Client: The target is a DUF3368 domain-containing protein from Bacteria.
Target sequence: MRVICNTSPLILLAKIRRLDLLDQLYYKVSIPSSVLKEVEAKPGKETELIQSLLQRQKFQLRQATKRTLEELPPGLGAGEREAIALALETRANLVALDDQQGRHIARERGLSVTGTIGILIEARQKGMIPSVRCELDRLIEVGMWVHEVFYHRILQEFGE
Starting binder sequence: QRKKISAARLERLIAEIKRELNEFAREFEENRRRRRRRRYGGGSYYDYGEYDEEEREYLRKLEQLQNRADDLEQYLELHNQQ

A model of the two together, with the target as the first chain:
Amino acid sequence: MRVICNTSPLILLAKIRRLDLLDQLYYKVSIPSSVLKEVEAKPGKETELIQSLLQRQKFQLRQATKRTLEELPPGLGAGEREAIALALETRANLVALDDQQGRHIARERGLSVTGTIGILIEARQKGMIPSVRCELDRLIEVGMWVHEVFYHRILQEFGE
Amino acid sequence: QRKKISAARLERLIAEIKRELNEFAREFEENRRRRRRRRYGGGSYYDYGEYDEEEREYLRKLEQLQNRADDLEQYLELHNQQ
């Protein structure tokens, strides 16, 4: 499966030290040039982790064409716009987006969509992580809001 | 560690999250109607200039809950293809 990854999933996975899941789950991962710029604009430990990820063969830095970028509606952040554009140009199977508006536009264009939580669910279901509770707790600690009903019910379903 | 969520359990979970989404959306609209003030400007991302801080926080939570339902539905689709 080929995936295009936006800024929020990259940053959040880096912050919880689970960028490895992108390598385990996907055949090829593309990172838009604008996404890397967004990551580098707010330097931190995650920046170095994400930059080193790009040295691996499965991970590619890509730039969408101006034509495809201009065909998308207004209201998208630069990273989201380029992620959706690249997915359309390369016929990627999946786009990793956490913002609802970007997800909506991607789905309208026939793209399959995941995000940070969806990546964790898939990893847990495939046995790539032993606990989704641990990863959810780390996401909450780094500032991600998770609805209480979803948190308890997903853990209950995994027997955690 | 390799327990899978069955399709039936996943469908029940999706239905529960959608009920929470609907309740959240109703509560947001009721609160907005009670607190509604004349707004400046047109649409933008998240429309920060047209909502107070409490409304913006509620809107972010509503959007996050919608994303959870979408994530589960996508996973159900993949599960059903197996």
Structures and outcomes here are computed, not measured: each effect comes from comparing the interface scores that a structure prediction model gives. Can you tell me whether I5R/L72I, one mutation in the N-terminal loop and one in the second helix, improves or worsens predicted binding to the target?

Consultant: Worsens it, by a large predicted margin, so the starting design remains the best design so far. There, the binder's Ile5 makes a backbone hydrogen bond to the target's Gln125 and its side chain lies against Glu157 and Phe158, while Leu72 covers the target's Phe150. With both mutations the model finds no dependable placement. Arg5 probably suits the greasy face of Phe158 less well than Ile, but the pair can't be separated.

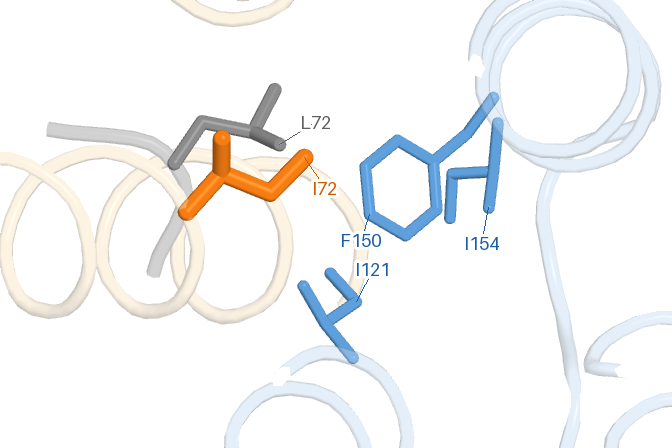
Close-up of L72I, with the old side chain in gray, the new one in orange and the target's Ile121, Phe150 and Ile154 in blue. Throughout, dashed lines are the polar contacts of just the one model drawn; the text counts only contacts that most of the models share.

Client: Gain, loss or no change in predicted binding from F24V/E63L, with position 24 in the first helix and 63 in the second?

Consultant: Loss, and a large one in the predictions; the starting design stays in front. Its Phe24 rests on the target's His147, and its Glu63 lies along the target's Gln100. Neither new contact can be read, because the variant has no trustworthy docked position. Val is smaller than Phe and has no aromatic ring, so it likely covers His147 less well. How much E63L adds to the damage is unknown.

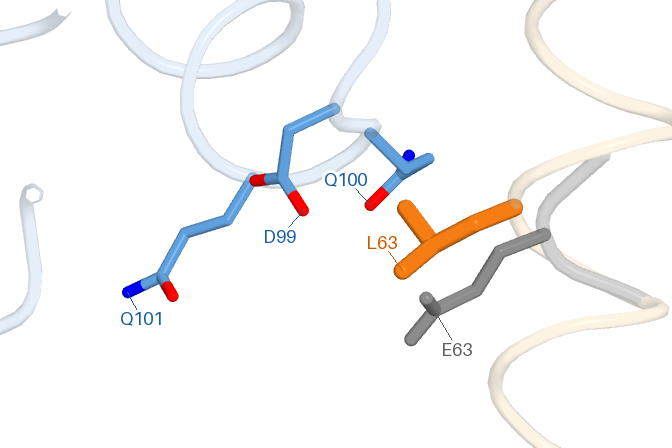
Close-up of E63L, laid onto the earlier design's pose, with the target's Asp99, Gln100 and Gln101.

Client: True or false: relative to the best design so far, D70E in the second helix would favor binding to the target.

Consultant: True, as a prediction, and D70E is carried forward. Asp70 comes only loosely near the target's Arg103 and Arg107. Glu70 forms salt bridges with both, lies against Arg107 and adds a hydrogen bond to the target's Gln100. The charge is the same, but Glu is one carbon longer, which probably lets it reach partners that Asp leaves at a distance. Since this is the only mutation, the predicted gain belongs to it.

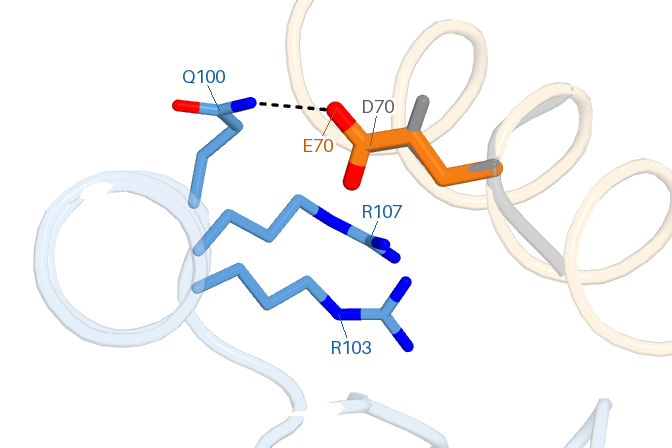
Close-up of D70E, with the target's Gln100, Arg103 and Arg107.

Client: Does E70R, at that same position, improve predicted binding to the target?

Consultant: No, it makes predicted binding much worse, and Glu70 is kept. Glu70 has the salt bridges to the target's Arg103 and Arg107 and the hydrogen bond to Gln100. Arg70 would bring a third positive charge to a spot where the target already has two, and repulsion is the likely reason that no reliable pose survives. Nothing else changes here, so the predicted loss is due to this mutation.

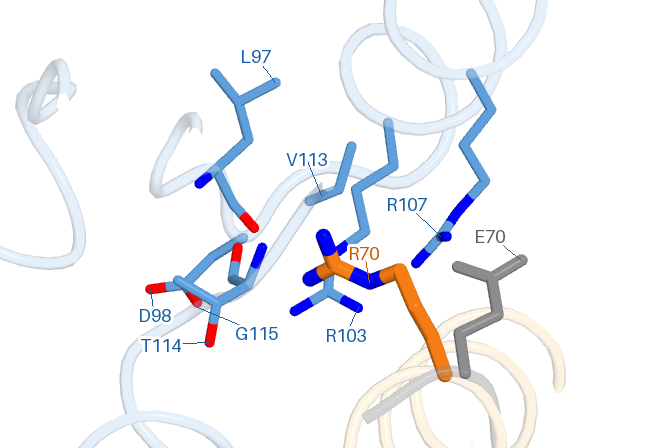
Close-up of E70R, laid onto the earlier design's pose, with nearby target residues including Asp98, Arg103 and Arg107.

Client: What happens to binding in the K61R/L65S variant, where both positions are in the second helix?

Consultant: It likely goes down, and far down; the best design so far is unchanged. Before the change, the binder's Lys61 lies against the target's Trp145 and Leu65 against its neighbor His147. Afterward the model can't place the binder with confidence. K61R keeps the positive charge, whereas L65S swaps a greasy side chain for a small polar one that probably fills less of the space by His147. That makes L65S the easier suspect, though not a proven one.

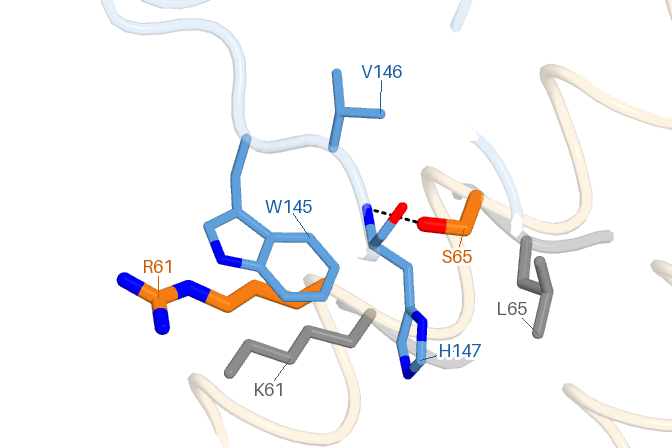
Close-up of K61R/L65S, with the target's Trp145, Val146 and His147.

Client: Is the Q64A/H79Y variant a stronger predicted binder than the best design so far? Both positions are in the second helix.

Consultant: Yes, stronger by prediction, and both mutations are carried forward. Ala64 still touches the target's Trp145, as Gln64 did, and residue 79 sits only at the edge of the target's Gln125 either way. The new contacts appear elsewhere: Lys3 makes a backbone hydrogen bond to the target's Arg124, and the Gln74 side chain bonds to the backbone of Val113 and lies against it. The local contacts don't explain the gain or say which mutation earns it.

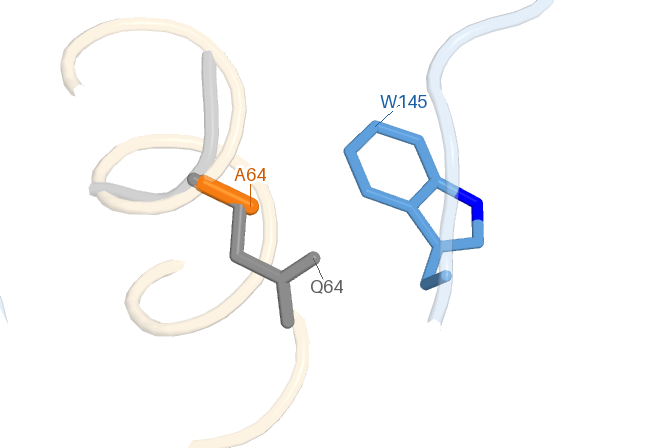
Close-up of Q64A, with the target's Trp145.

Client: Can you tell me whether E70W/L72R, also in the second helix, improves or worsens predicted binding to the target?

Consultant: Worsens it, with a large predicted drop, so neither mutation is kept. Glu70 holds the target's Arg103 and Arg107 through salt bridges, and Leu72 covers Phe150. The variant yields no pose worth trusting. Trp has no negative charge to offer the two arginines, which is a likely part of the problem. Arg72 also replaces a greasy contact with a charged side chain, and the two effects can't be told apart.

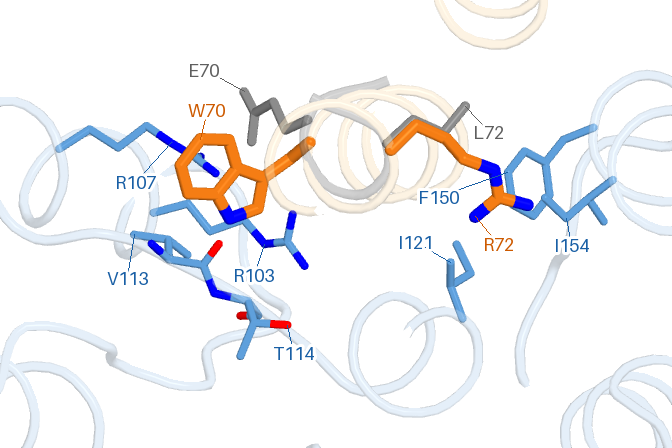
Close-up of E70W/L72R, laid onto the earlier design's pose, with nearby target residues including Arg103, Arg107 and Phe150.

Client: Gain, loss or no change in predicted binding from K61Q/A64L?

Consultant: Loss, again a large one by prediction, and Lys61 and Ala64 stay. Oddly, the contacts at both positions look preserved: Gln61 and Leu64 still lie against the target's Trp145, just as Lys61 and Ala64 do. The one listed loss is farther along the helix, where Gln74 no longer lies against the target's Val113. That is too little to account for so large a drop, so the cause remains open.

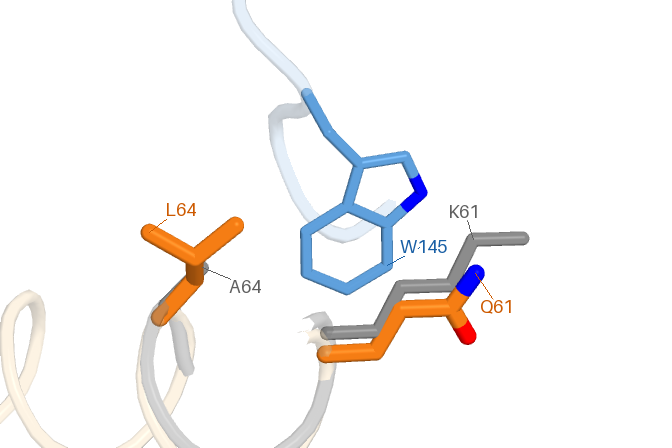
Close-up of K61Q/A64L, with the target's Trp145.

Client: True or false: relative to the best design so far, E70D/L78R would favor binding to the target.

Consultant: False; it would disfavor binding, strongly so in the predictions, and the best design so far stands. Asp70 keeps a salt bridge to the target's Arg107 but loses the one to Arg103, probably because its side chain is shorter than that of Glu. Leu78, near the end of the helix, has only light contact with the target's Met1 and Glu122. Arg78 gains a salt bridge to Glu122, yet this doesn't rescue the pair.

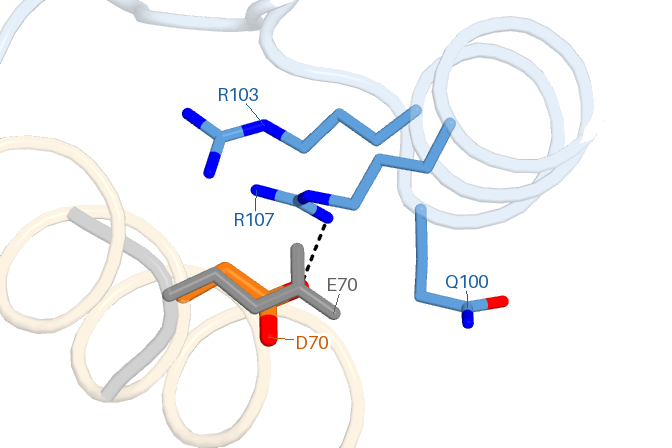
Close-up of E70D, with the target's Gln100, Arg103 and Arg107.

Client: Does K61Q/Q66R improve predicted binding to the target?

Consultant: No, it makes predicted binding worse, and the mutations are dropped. Gln61 still lies against the target's Trp145, as Lys61 does. The visible change is at position 66, where Gln rests on the target's Gln100 and Arg has only marginal contact with it. The longer, charged side chain may simply fit less well beside that neutral partner. K61Q could contribute too, since it's present in both variants that carry it and lose.

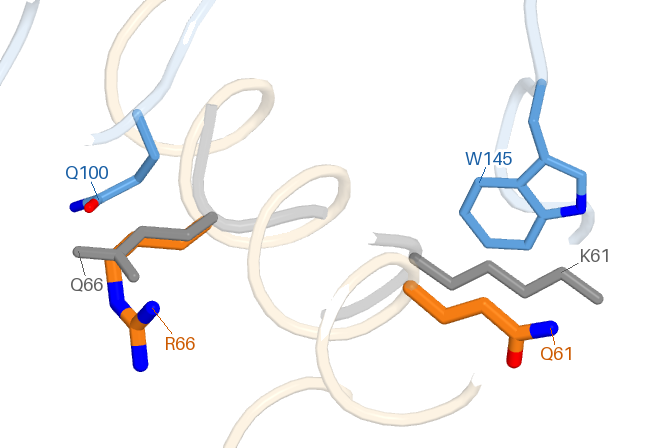
Close-up of K61Q/Q66R, with the target's Gln100 and Trp145.

Client: What happens to binding in the L13Q/E63D variant, with position 13 in the first helix and 63 in the second?

Consultant: It likely goes down by a wide margin, leaving the best design so far in place. Leu13 lies against the target's Arg153 and Ile154, and Glu63 against Gln100. No firm pose emerges once both are changed. Gln is polar, so it's probably a poorer partner than Leu for greasy Ile154. Asp63 is shorter than Glu63 and may matter as well; the pair leaves that unresolved.

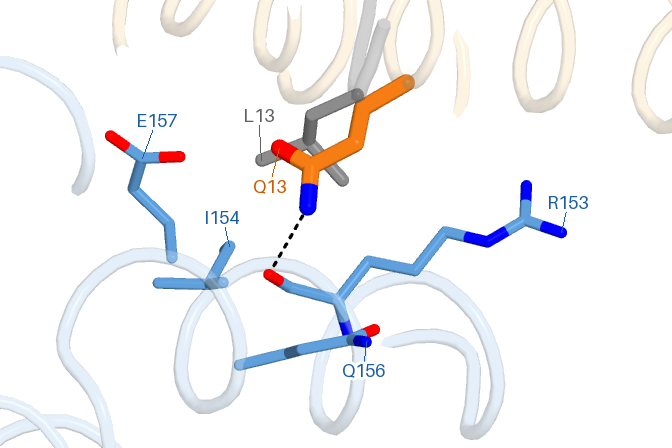
Close-up of L13Q, with the target's Arg153, Ile154, Gln156 and Glu157.

Client: Is the R9Y/E70D variant a stronger predicted binder than the best design so far? Position 9 is in the first helix.

Consultant: No, it's predicted to be much weaker, and Arg9 and Glu70 remain. Arg9 forms a salt bridge with the target's Glu157, while Glu70 pairs with Arg103 and Arg107. The model offers no confident arrangement for the variant. Tyr has no positive charge, so it can't replace the salt bridge to Glu157. E70D is again part of a losing pair, so the blame can't be assigned to R9Y alone.

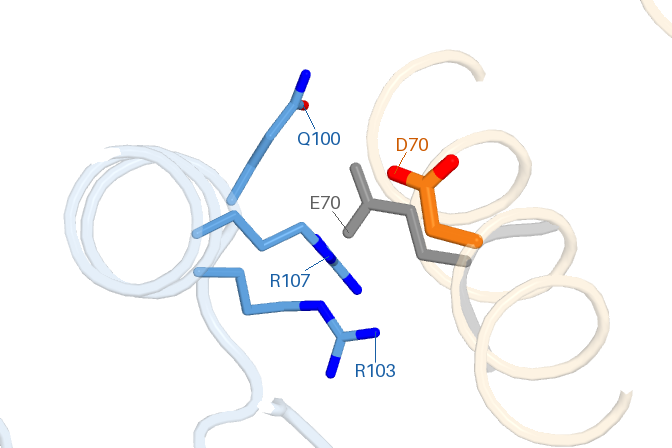
Close-up of E70D, with the target's Gln100, Arg103 and Arg107.

Client: Can you tell me whether R2L/R68S, one mutation in the N-terminal loop and one in the second helix, improves or worsens predicted binding to the target?

Consultant: Improves it, by prediction, and both mutations join the best design so far. Arg68 contacts the target's Ile117 and Phe150 but sits close to Arg103, another positive charge. Ser68 keeps the Phe150 contact and likely relieves that repulsion. Leu2 gives up a hydrogen bond to the backbone of the target's Gly127, stays against Arg124 and gains Pro130. Elsewhere, Arg60 now reaches Trp145, Asn67 bonds to Gln100 and Asp71 bonds to the backbone of Gly115. The split of credit is unknown.

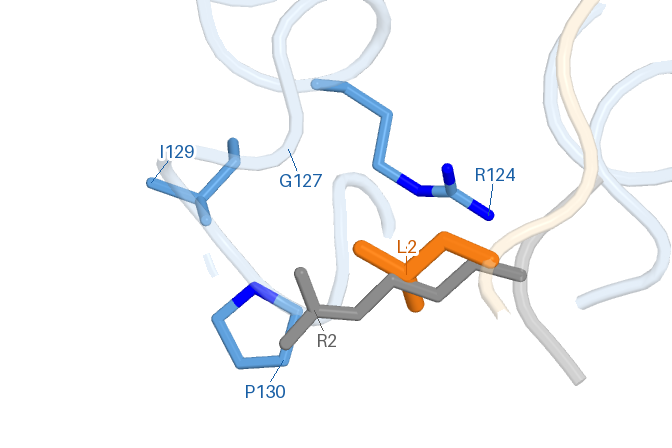
Close-up of R2L, with the target's Arg124, Gly127, Ile129 and Pro130.

Client: Gain, loss or no change in predicted binding from E27D, toward the end of the first helix's contact region?

Consultant: No change to speak of in the predictions, so Glu27 stays by default. Neither Glu27 nor Asp27 has a lasting contact with the target. The mutation also keeps the negative charge and only shortens the side chain, so a flat result is what one would expect.

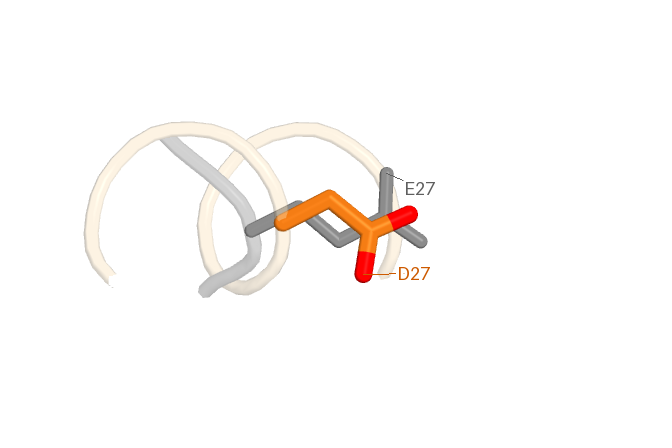
Close-up of E27D, with no target residue close enough to be drawn.

Client: True or false: relative to the best design so far, I17L/K61M would favor binding to the target.

Consultant: True, as predicted, and both mutations are carried forward. Met61 keeps the contact with the target's Trp145 and adds His147. An uncharged, greasy side chain probably suits the Trp surface better than Lys does. In the first helix, Leu17 still covers the target's Phe150 but drops Val149. Asp71 also gains contact with Ile117. I17L and K61M arrive together, so their shares can't be separated.

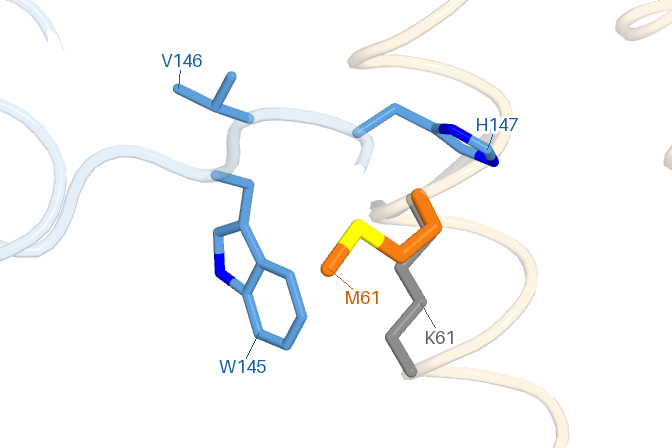
Close-up of K61M, with the target's Trp145, Val146 and His147.

Client: Does F24Y/R39Y, with both positions in the first helix, improve predicted binding to the target?

Consultant: No, it's roughly neutral in the predictions, and the best design so far is kept as it is. Phe24 is only lightly in touch with the target's His147, while Tyr24 lies more fully against it. Tyr keeps the aromatic ring, which may be why the swap is tolerated. Position 39 has no lasting target contact before or after. The extra contact at 24 brings no predicted gain.

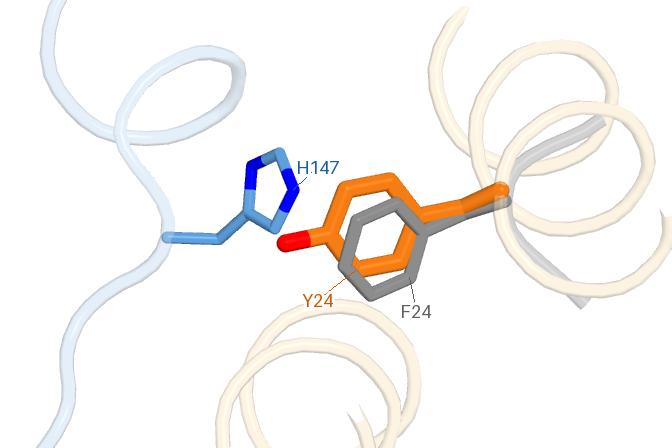
Close-up of F24Y, with the target's His147.

Client: What happens to binding in the K4T/R60H variant, with position 4 in the N-terminal loop and 60 in the second helix?

Consultant: It likely stays put, so Lys4 and Arg60 are retained. Thr4 still touches the target's Gln125, as Lys4 does, and His60 still lies against Trp145, as Arg60 does. The preserved contacts fit the flat prediction, and neither position seems to depend on its original side chain.

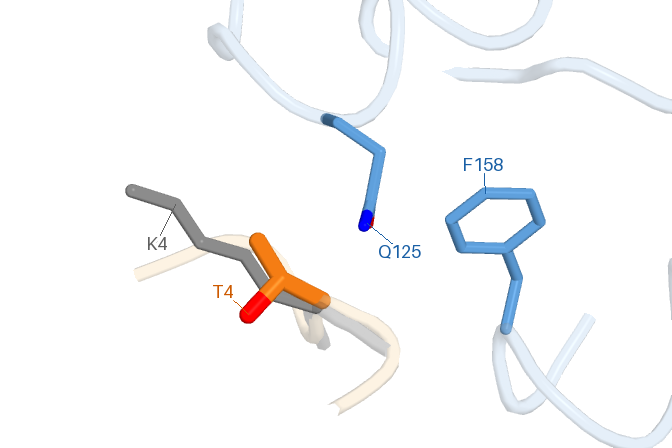
Close-up of K4T, with the target's Gln125 and Phe158.

Client: Which design is the best overall, then?

Consultant: The one reached with I17L/K61M. It carries R2L, I17L, K61M, Q64A, R68S, D70E and H79Y, and is predicted to bind far better than the starting design.
Final binder sequence: QLKKISAARLERLIAELKRELNEFAREFEENRRRRRRRRYGGGSYYDYGEYDEEEREYLRMLEALQNSAEDLEQYLELYNQQ

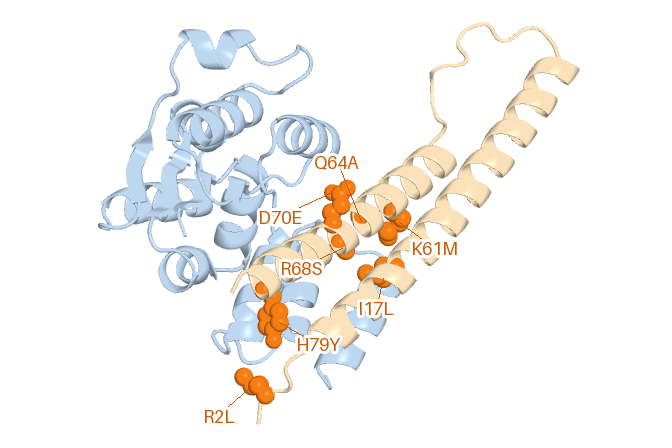
The whole final complex, with the target in pale blue, the binder in pale orange and the side chains that differ from the start as orange spheres.

Client: What does this target want from a binder?

Consultant: Above all, the predictions favor a long acidic side chain at position 70, facing the target's Arg103 and Arg107. Glu beats Asp there, and Arg fails on its own. Asp71 also pairs with Arg103, while Arg9 and Glu16 in the first helix pair with the target's Glu157 and Arg153. Those charges are worth keeping, though R9Y was tried only alongside E70D, and 16 and 71 were never varied.

Greasy side chains suit positions 13, 17, 65 and 72, which cover Arg153, Phe150 and His147. Polar replacements at 13, 65 and 72 all lose, but always in pairs, as does the milder L72I. Around Trp145, the best design has Met61 and a small Ala64; Gln61 and Leu64 appear only in losing pairs. Gln66 and Asn67 serve the polar patch at Gln100. In the loop, Leu2 lies by Pro130, and Lys3 and Ile5 add backbone hydrogen bonds.

What to avoid is added positive charge near Arg103 and Arg107, and a shortened acid at 70. Positions 4, 24, 27 and 60 tolerate similar or modest swaps, although F24V sits in a losing pair. All of this is what the predictions favor; whether any of these designs really binds is unknown.